# Refining a nanobody against Cas2

The target is Cas2, a bacterial CRISPR-associated protein, and the binder is a 125-residue nanobody (VHH).

Target sequence: MALFFIDYDLRNQRSYQPLYDELARFNARRVLESVWCFERINTNAAALRNHFKRFIDHDDGLCVTQVVDWATRNANEEPH

Starting design: QVQLQESGGGLVQAGGSLRLSCAASGHTSGLVAMGWFRQAPGKEREFVGAIRLFSGRISYADSVKDRFTISRDNAKNTVYLEMNNLKPEDTAVYYCAADDQPFRDPTTESGYYYWGQGTQVTVSS

This is the structural model for those sequences.
């Protein structure tokens, strides 16, 4: 089980509800306004980036990071 | 889909007070900001105030910052606008707005994707 963070820059005036629905399917926790985290096995950051890019626009930003350590201050939710 | 419903508008004498409510329903877990705008007849819609839902940071237009207060009830996904010392110039339709994208400018209309139908506030002298 590995911990992943996913960060984005959403750049268009539209609903991004499909992105938020997919994050919910991953049981993702919203750490900051543009930062979510979740646990997964049998995957990597590139595969997750390729998966999640389908829910955003071509000019949106997306960053997926596998983390080995974390610290937060005033986060909405804590990573596990 | 997010739906916004304003309530609490009405007629009030100058110097009086009103509290507006905006209830958000639907897929609200994505929301990061809620705000209030107003439009007087023949004028452009203008910013009144907004709250960042994660930090609780509140911004106000200069014209209202000492008279209006924004608060919220997280359990009900509801934001309030308490308007005190009302003036005839405050007469307008008041709109609730919400957005699910970080880093949008909360003081502009383009910073918000979801909008309510509006509630009329009339301040008589």
């Amino acid at each position: 089980m590995a911990l992943f963070f996913i960060d984005y820059d959403l750049r268009n005036q539209r609903s991004y509800q499909p992105l938020y629905d997919e994050l919910a399917r991953f049981n993702a926790r919203r750490v900051l306004e543009s930062v979510w985290c979740f646990e997964r096995i049998n995957t990597n950051a590139a595969a997750l980036r390729n998966h999640f890019k389908r829910f955003i626009d071509h000019d949106d930003g997306l960053c997926v990071t596998q983390v080995v350590d974390w610290a937060t201050r005033n986060a909405n939710e804590e990573p596990h | 889909q997010v739906q916004l419903q304003e309530s609490g508008g009405g007629l009030v004498q100058a110097g009086g007070s009103l509290r507006l409510s905006c209830a958000a329903s639907g897929h609200t877990s994505g929301l990061v900001a809620m705000g209030w705008f107003r439009q007087a007849p023949g004028k452009e819609r203008e910013f009144v105030g907004a709250i960042r839902l994660f930090s609780g940071r509140i911004s106000y237009a200069d014209s209202v910052k000492d008279r209006f207060t924004i608060s919220r009830d997280n359990a009900k996904n509801t934001v309030y606008l308490e308007m005190n010392n009302l003036k005839p110039e405050d007469t307008a339709v008041y709109y609730c707005a919400a957005d699910d994208q970080p880093f949008r400018d909360p003081t502009t209309e383009s910073g918000y994707y979801y909008w309510g139908q509006g509630t009329q506030v009339t301040v008589s002298s």

The starting design has no reliably modelled position on Cas2, so there is no interface to inspect at the outset. Every structure and every effect on binding described here comes from computation, not from experiment.

Each mutant carries one or more swaps in the nanobody and is compared with the incumbent, the best design so far. Residues are numbered sequentially along each chain, without an antibody numbering scheme. CDR1, CDR2 and CDR3 are the nanobody's three antigen-binding loops.

## CDR1 and CDR3

The first mutant, G30A in CDR1, is predicted to be neutral. Alanine adds a methyl group and restricts a backbone that glycine leaves flexible, but the nanobody still finds no dependable placement on the target. The starting design remains the incumbent.

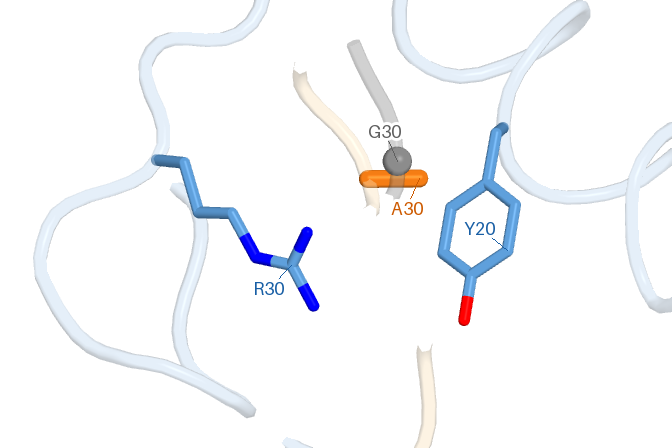
G30A near target Y20 and R30, with the old side chain in gray, the new one in orange and target residues in blue. The close-ups each come from a single predicted structure, whose polar contacts are dashed; the description keeps to bonds found in a majority of the models.

Combining G30A with D100Y and Y113H, both in CDR3, is predicted to be beneficial. A defined complex now appears. Binder A30 makes a backbone hydrogen bond to target R30 and rests against both that arginine and target W36. Binder Y100 lies against target Y20 and also hydrogen-bonds through the backbone to target R30, while binder H113 meets target Q17.

Replacing a charged aspartate with an aromatic ring plausibly suits the surface around target Y20. The swaps arrive together, however, so this mutant cannot assign the credit. All three are carried forward in the new incumbent.

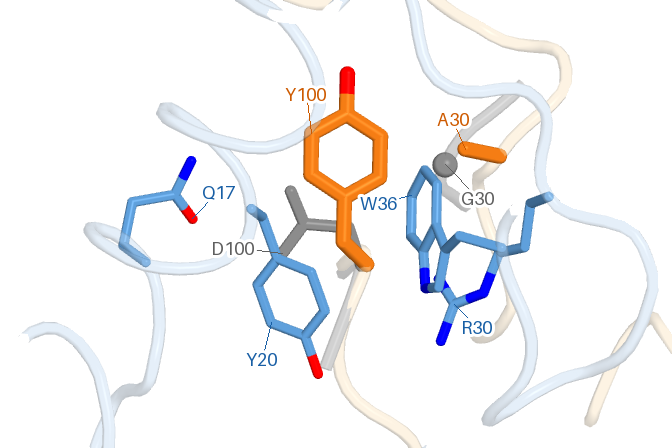
D100Y and G30A with target Q17, Y20, R30 and W36, the old binder laid onto the new pose.

## The surface around target Y20 and E33

Y100E is predicted to be strongly deleterious. The binder's tyrosine touches target Y20 and forms a backbone bond to target R30, whereas with glutamate the model cannot place the nanobody reliably. A negative charge might look attractive near an arginine, but it apparently cannot replace a broad ring against the target's tyrosine.

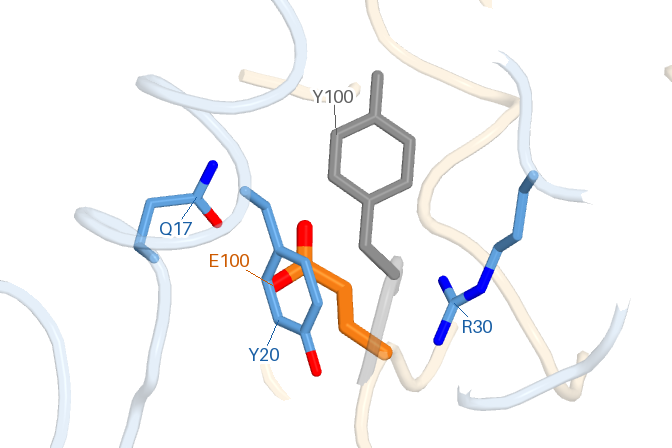
Y100E with target Q17, Y20 and R30.

In CDR2, R52I is also predicted to be highly deleterious. Binder R52 forms a salt bridge with target E33, and the isoleucine mutant loses its defined binding position altogether. A branched hydrocarbon can neither pair with a carboxylate nor replace the water around it, which may explain the result.

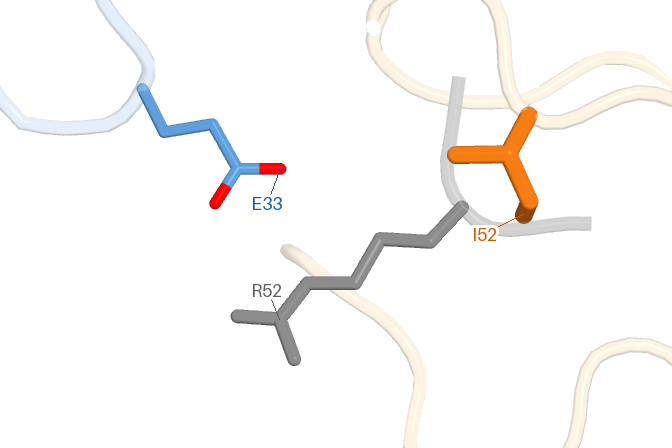
R52I with target E33.

For the triple mutant R52M, Y100Q and Y114L, the prediction is a severely deleterious effect. These swaps remove the side chains that form the salt bridge to target E33, cover target Y20 and, in the case of CDR3's Y114, hydrogen-bond to target Q17. No trustworthy complex remains. With so much changed at once, the loss cannot be pinned on any single swap.

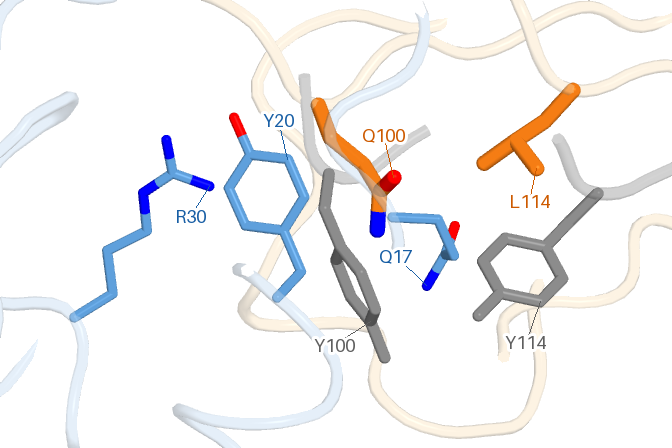
Y100Q and Y114L with target Q17, Y20 and R30.

P102S, in CDR3, is predicted to be sharply deleterious. The proline only brushes target Y20, R30 and E33, yet with serine the whole placement becomes uncertain. Such light contacts hardly account for so large an effect. Proline restricts the backbone, so its main job may be to hold the loop in shape near binder Y100.

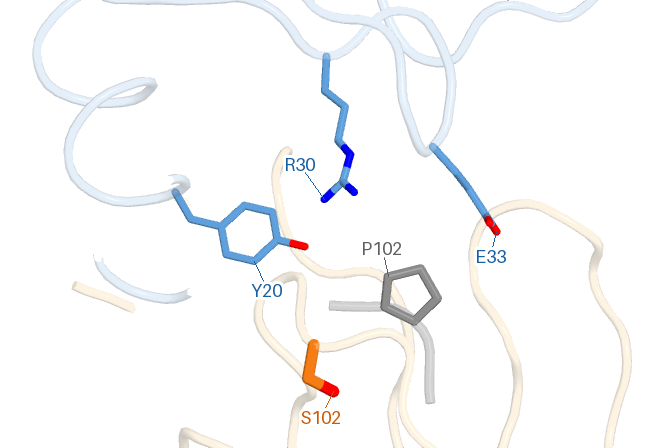
P102S with target Y20, R30 and E33, the mutant laid onto the earlier design's pose.

Y100D, which restores the starting residue, is predicted to be strongly deleterious. The contacts with target Y20 and R30 give way to a complex that the model cannot resolve. Because binder A30 and H113 are still present, this mutant isolates position 100: the earlier gain depends on the tyrosine, although the other swaps may also contribute.

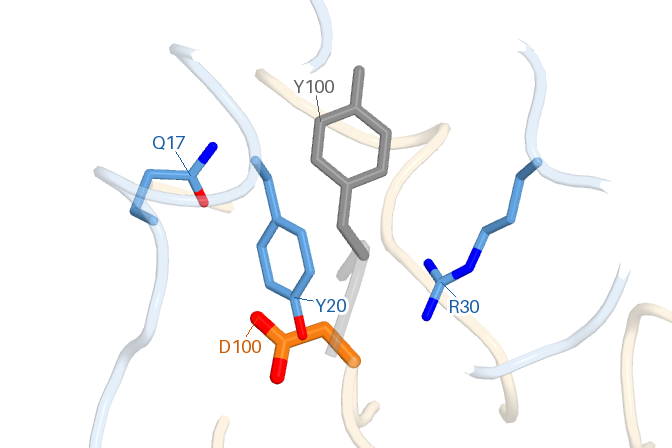
Y100D with target Q17, Y20 and R30.

R52N is predicted to be neutral. Asparagine gives up the salt bridge and only grazes target E33. Meanwhile, binder P102 settles against that glutamate, and binder V32 loses its packing with target R30.

The salt bridge is therefore dispensable in this background. Since asparagine is tolerated and isoleucine is not, polarity or shape may matter more here than positive charge. The incumbent keeps R52.

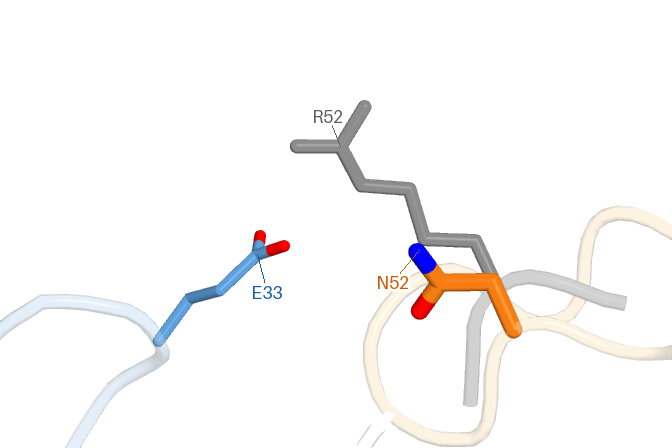
R52N with target E33.

## The surface around target R30, W36 and Q17

A30E in CDR1 is predicted to be very deleterious. The binder's alanine fits against target R30 and W36 while bonding to the arginine through the backbone, and with glutamate no dependable pose is found. A close backbone approach probably leaves little room for a longer, charged side chain, even with an arginine nearby.

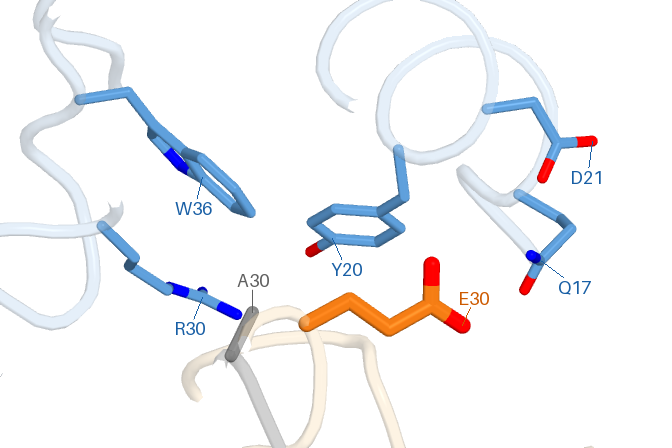
A30E with target Q17, Y20, D21, R30 and W36, the mutant laid onto the earlier design's pose.

The prediction for V32A, also in CDR1, is beneficial. The binder's valine presses against target R30, whereas alanine makes only glancing contact, and binder P102 gains packing against target E33. Removing a little bulk may let the neighboring loops seat more comfortably, so a lost contact is not necessarily a cost. This mutant becomes the incumbent.

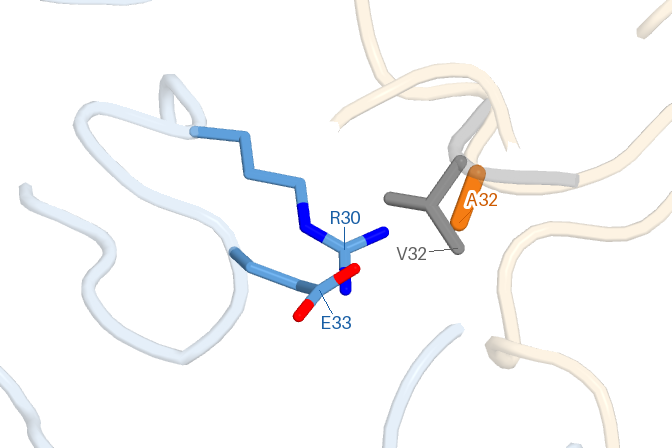
V32A with target R30 and E33.

D99Y in CDR3 is predicted to be heavily deleterious. The aspartate has only a faint contact with target Q17, but the tyrosine mutant cannot be positioned with confidence. That contact does not explain the loss. The large ring may crowd the interface, or the aspartate may support the loop's shape. What suits binder position 100 does not transfer to its neighbor.

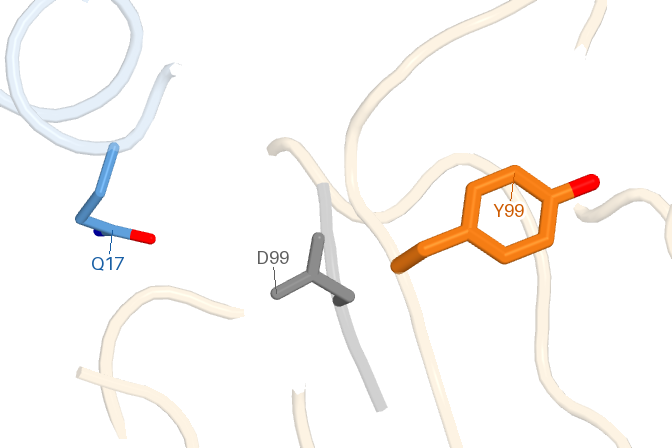
D99Y with target Q17.

H27Y in CDR1 is predicted to be beneficial. Histidine only skims target A28, W36 and E77. Tyrosine lies against target A24 and W36 and hydrogen-bonds to the backbone of target A28. Its longer reach seems to suit this spot, offering a ring for the nonpolar surface and a hydroxyl for the exposed backbone. Y27 is carried forward in the new incumbent.

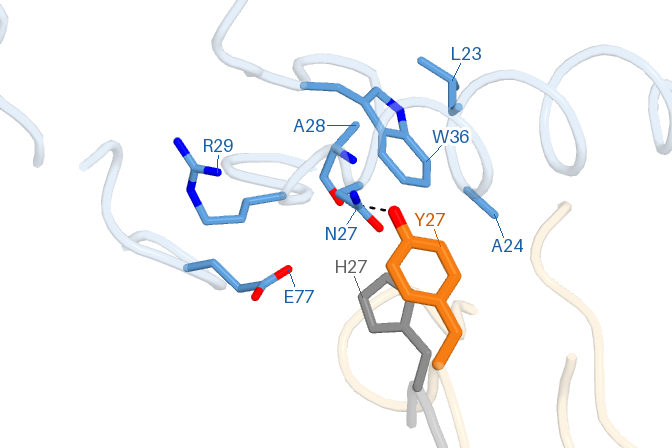
H27Y with target L23, A24, N27, A28, R29, W36 and E77.

## Along the edges of the interface

With I58T in CDR2, the predicted effect is neutral. Neither isoleucine nor threonine keeps any consistent contact with Cas2, so making this position smaller and more polar has little to act on. The incumbent stands.

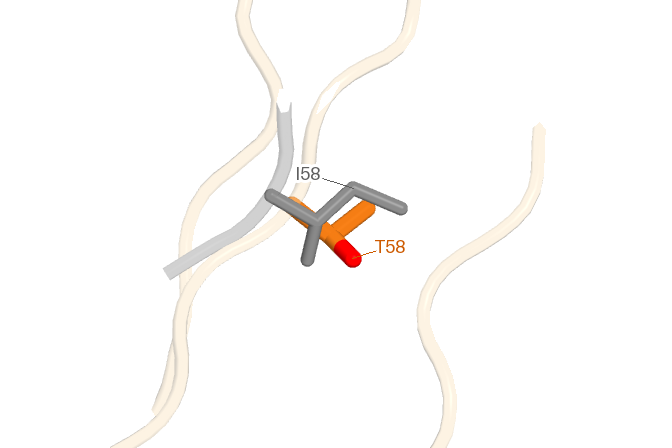
I58T, with no target residue close enough to be drawn.

F103N in CDR3 is likewise predicted to be neutral. Phenylalanine rests on target L10, while asparagine makes only slight contact with target L10 and Q13. The hydrophobic pairing looks useful in the model, yet it appears to add little overall. F103 stays.

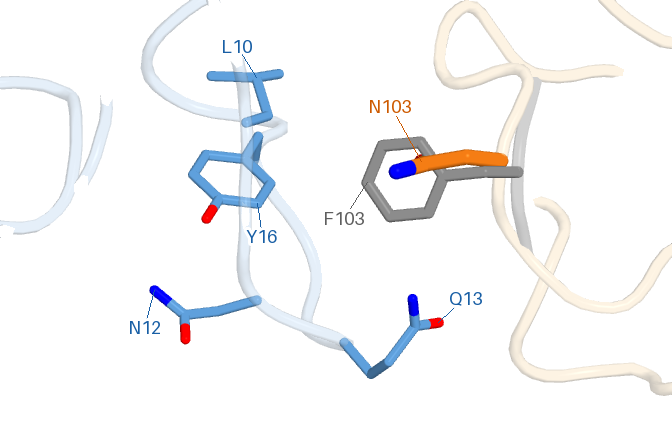
F103N with target L10, N12, Q13 and Y16.

L31V in CDR1 is predicted to be beneficial. Leucine has no lasting contact with the target, and valine merely grazes target R30, so the notable changes lie elsewhere. Binder H113 gains a hydrogen bond to target Q17, and the salt bridge from binder R52 to target E33, which is not steady in the incumbent, is back. In exchange, binder Y27 loses its packing with target W36, and binder A30 its packing with target R30.

The shorter, branched side chain may adjust CDR1 enough to shift how the nanobody sits. This mutant takes over as the incumbent.

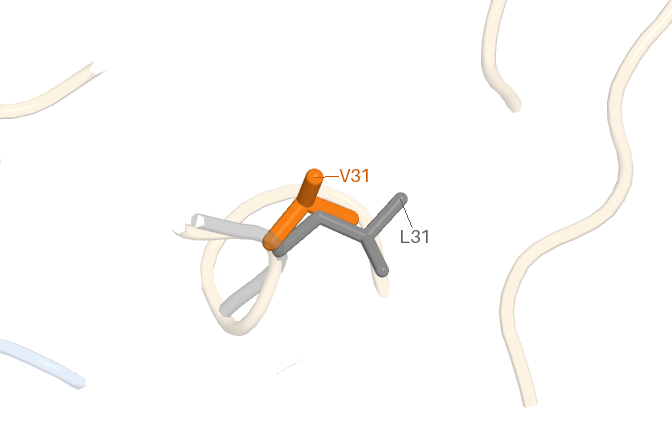
L31V, with no target residue close enough to be drawn.

## Facing target R30, Q17, Y20 and E77

A32K is predicted to be strongly deleterious. The binder's alanine sits just within reach of target R30, and with lysine the complex is no longer well defined. Lysine brings both length and a positive charge close to the arginine. Together with the preference for alanine over valine, this suggests that binder position 32 has little room to spare.

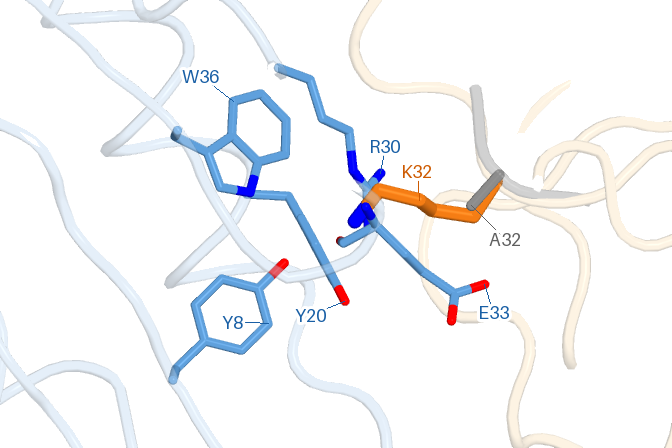
A32K with target Y8, Y20, R30, E33 and W36, the mutant laid onto the earlier design's pose.

A large deleterious effect is predicted for H113L in CDR3. Histidine both rests against target Q17 and hydrogen-bonds to it, while the leucine mutant has no reliable placement. Leucine offers comparable bulk but no polar atoms in its side chain, so the glutamine's amide probably favors a partner that can form a hydrogen bond.

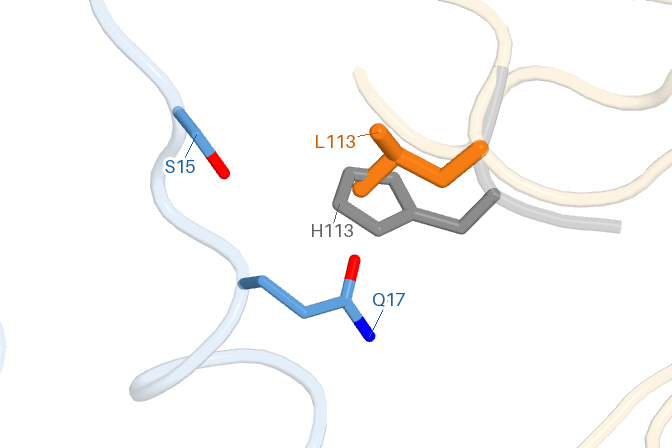
H113L with target S15 and Q17.

Y100V is predicted to be severely deleterious. Valine still touches target Y20 and keeps the backbone bond to target R30. However, binder R52 loses its salt bridge to target E33, and binder Y114 loses its hydrogen bond to target Q17.

Keeping the same local partners is evidently not enough. Since valine, aspartate and glutamate all fare poorly here, the tyrosine's large ring may set the spacing that other parts of the interface need.

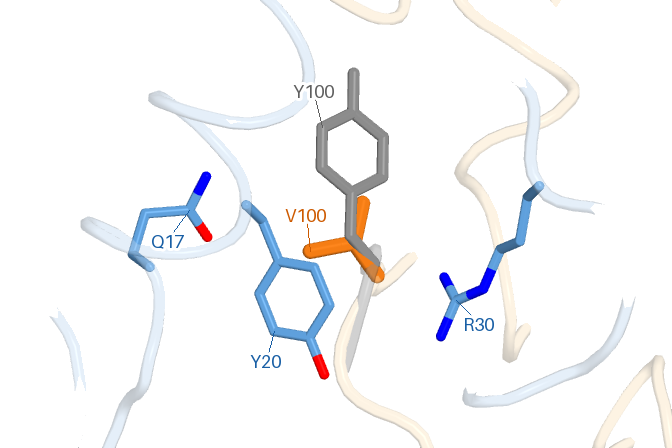
Y100V with target Q17, Y20 and R30.

S29H in CDR1 is predicted to be deleterious, though less drastically. Serine sits against target E77, hydrogen-bonds to it and makes a backbone bond to target N76. Histidine keeps the bond to N76, touches target R29, R30 and E77, and bonds to the backbone of target A28, but it loses the hydrogen bond to E77. The wider contact apparently does not make up for a small hydroxyl well placed beside the glutamate. The incumbent keeps S29.

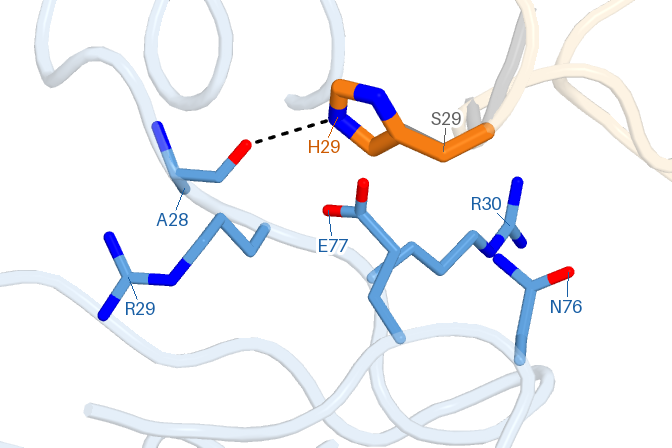
S29H with target A28, R29, R30, N76 and E77.

## What Cas2 favors in a binder

The best design overall is the incumbent established by L31V, which carries H27Y, G30A, L31V, V32A, D100Y and Y113H. It is predicted to bind far better than the starting design, and its interface is modelled with confidence.

Final design: QVQLQESGGGLVQAGGSLRLSCAASGYTSAVAAMGWFRQAPGKEREFVGAIRLFSGRISYADSVKDRFTISRDNAKNTVYLEMNNLKPEDTAVYYCAADYQPFRDPTTESGYHYWGQGTQVTVSS

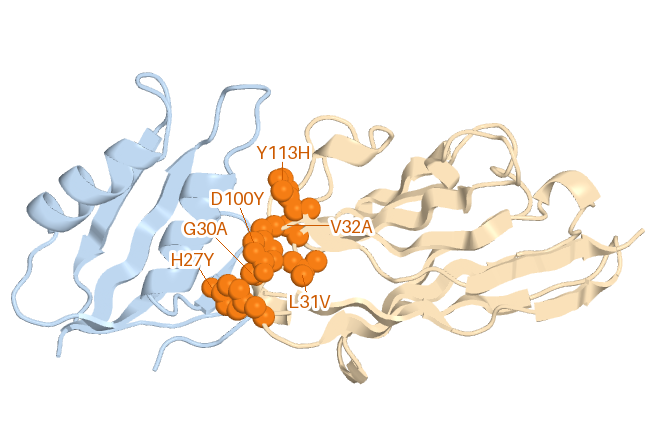
The whole final complex, with the target in pale blue, the binder in pale orange and side chains that differ from the start as orange spheres.

In CDR3, the predictions favor a large aromatic residue at binder position 100, against target Y20, and a proline at 102, beside target E33. Target Q17 appears to want polar partners, supplied by binder H113 and Y114, although Y114 is never changed alone.

In CDR1, they favor a tyrosine at 27 that reaches target A24 and the backbone of target A28, followed by compact residues. Binder S29 bonds to target N76 and E77, A30 fits against target W36 and bonds to target R30, and V31 and A32 keep the loop lean. In CDR2, position 52 accepts arginine or asparagine opposite target E33.

Other contacts in the final model go untested. Binder F54 lies against target R30, L32, E33 and N76. Binder Q101 bonds to the backbone of target R14 and Y16 and rests against target Y16 and Y20, while binder R104 touches target S15.

The predictions argue against long, charged side chains at binder positions 30 and 32, bulky rings at 29 and 99, and acidic or small residues at 100. They also disfavor replacing the proline at 102 with serine, or putting purely aliphatic side chains at 52 and 113. Overall, this surface of Cas2 appears to want well-placed tyrosines, small residues around its R30, and polar partners for its Q17, E33 and E77.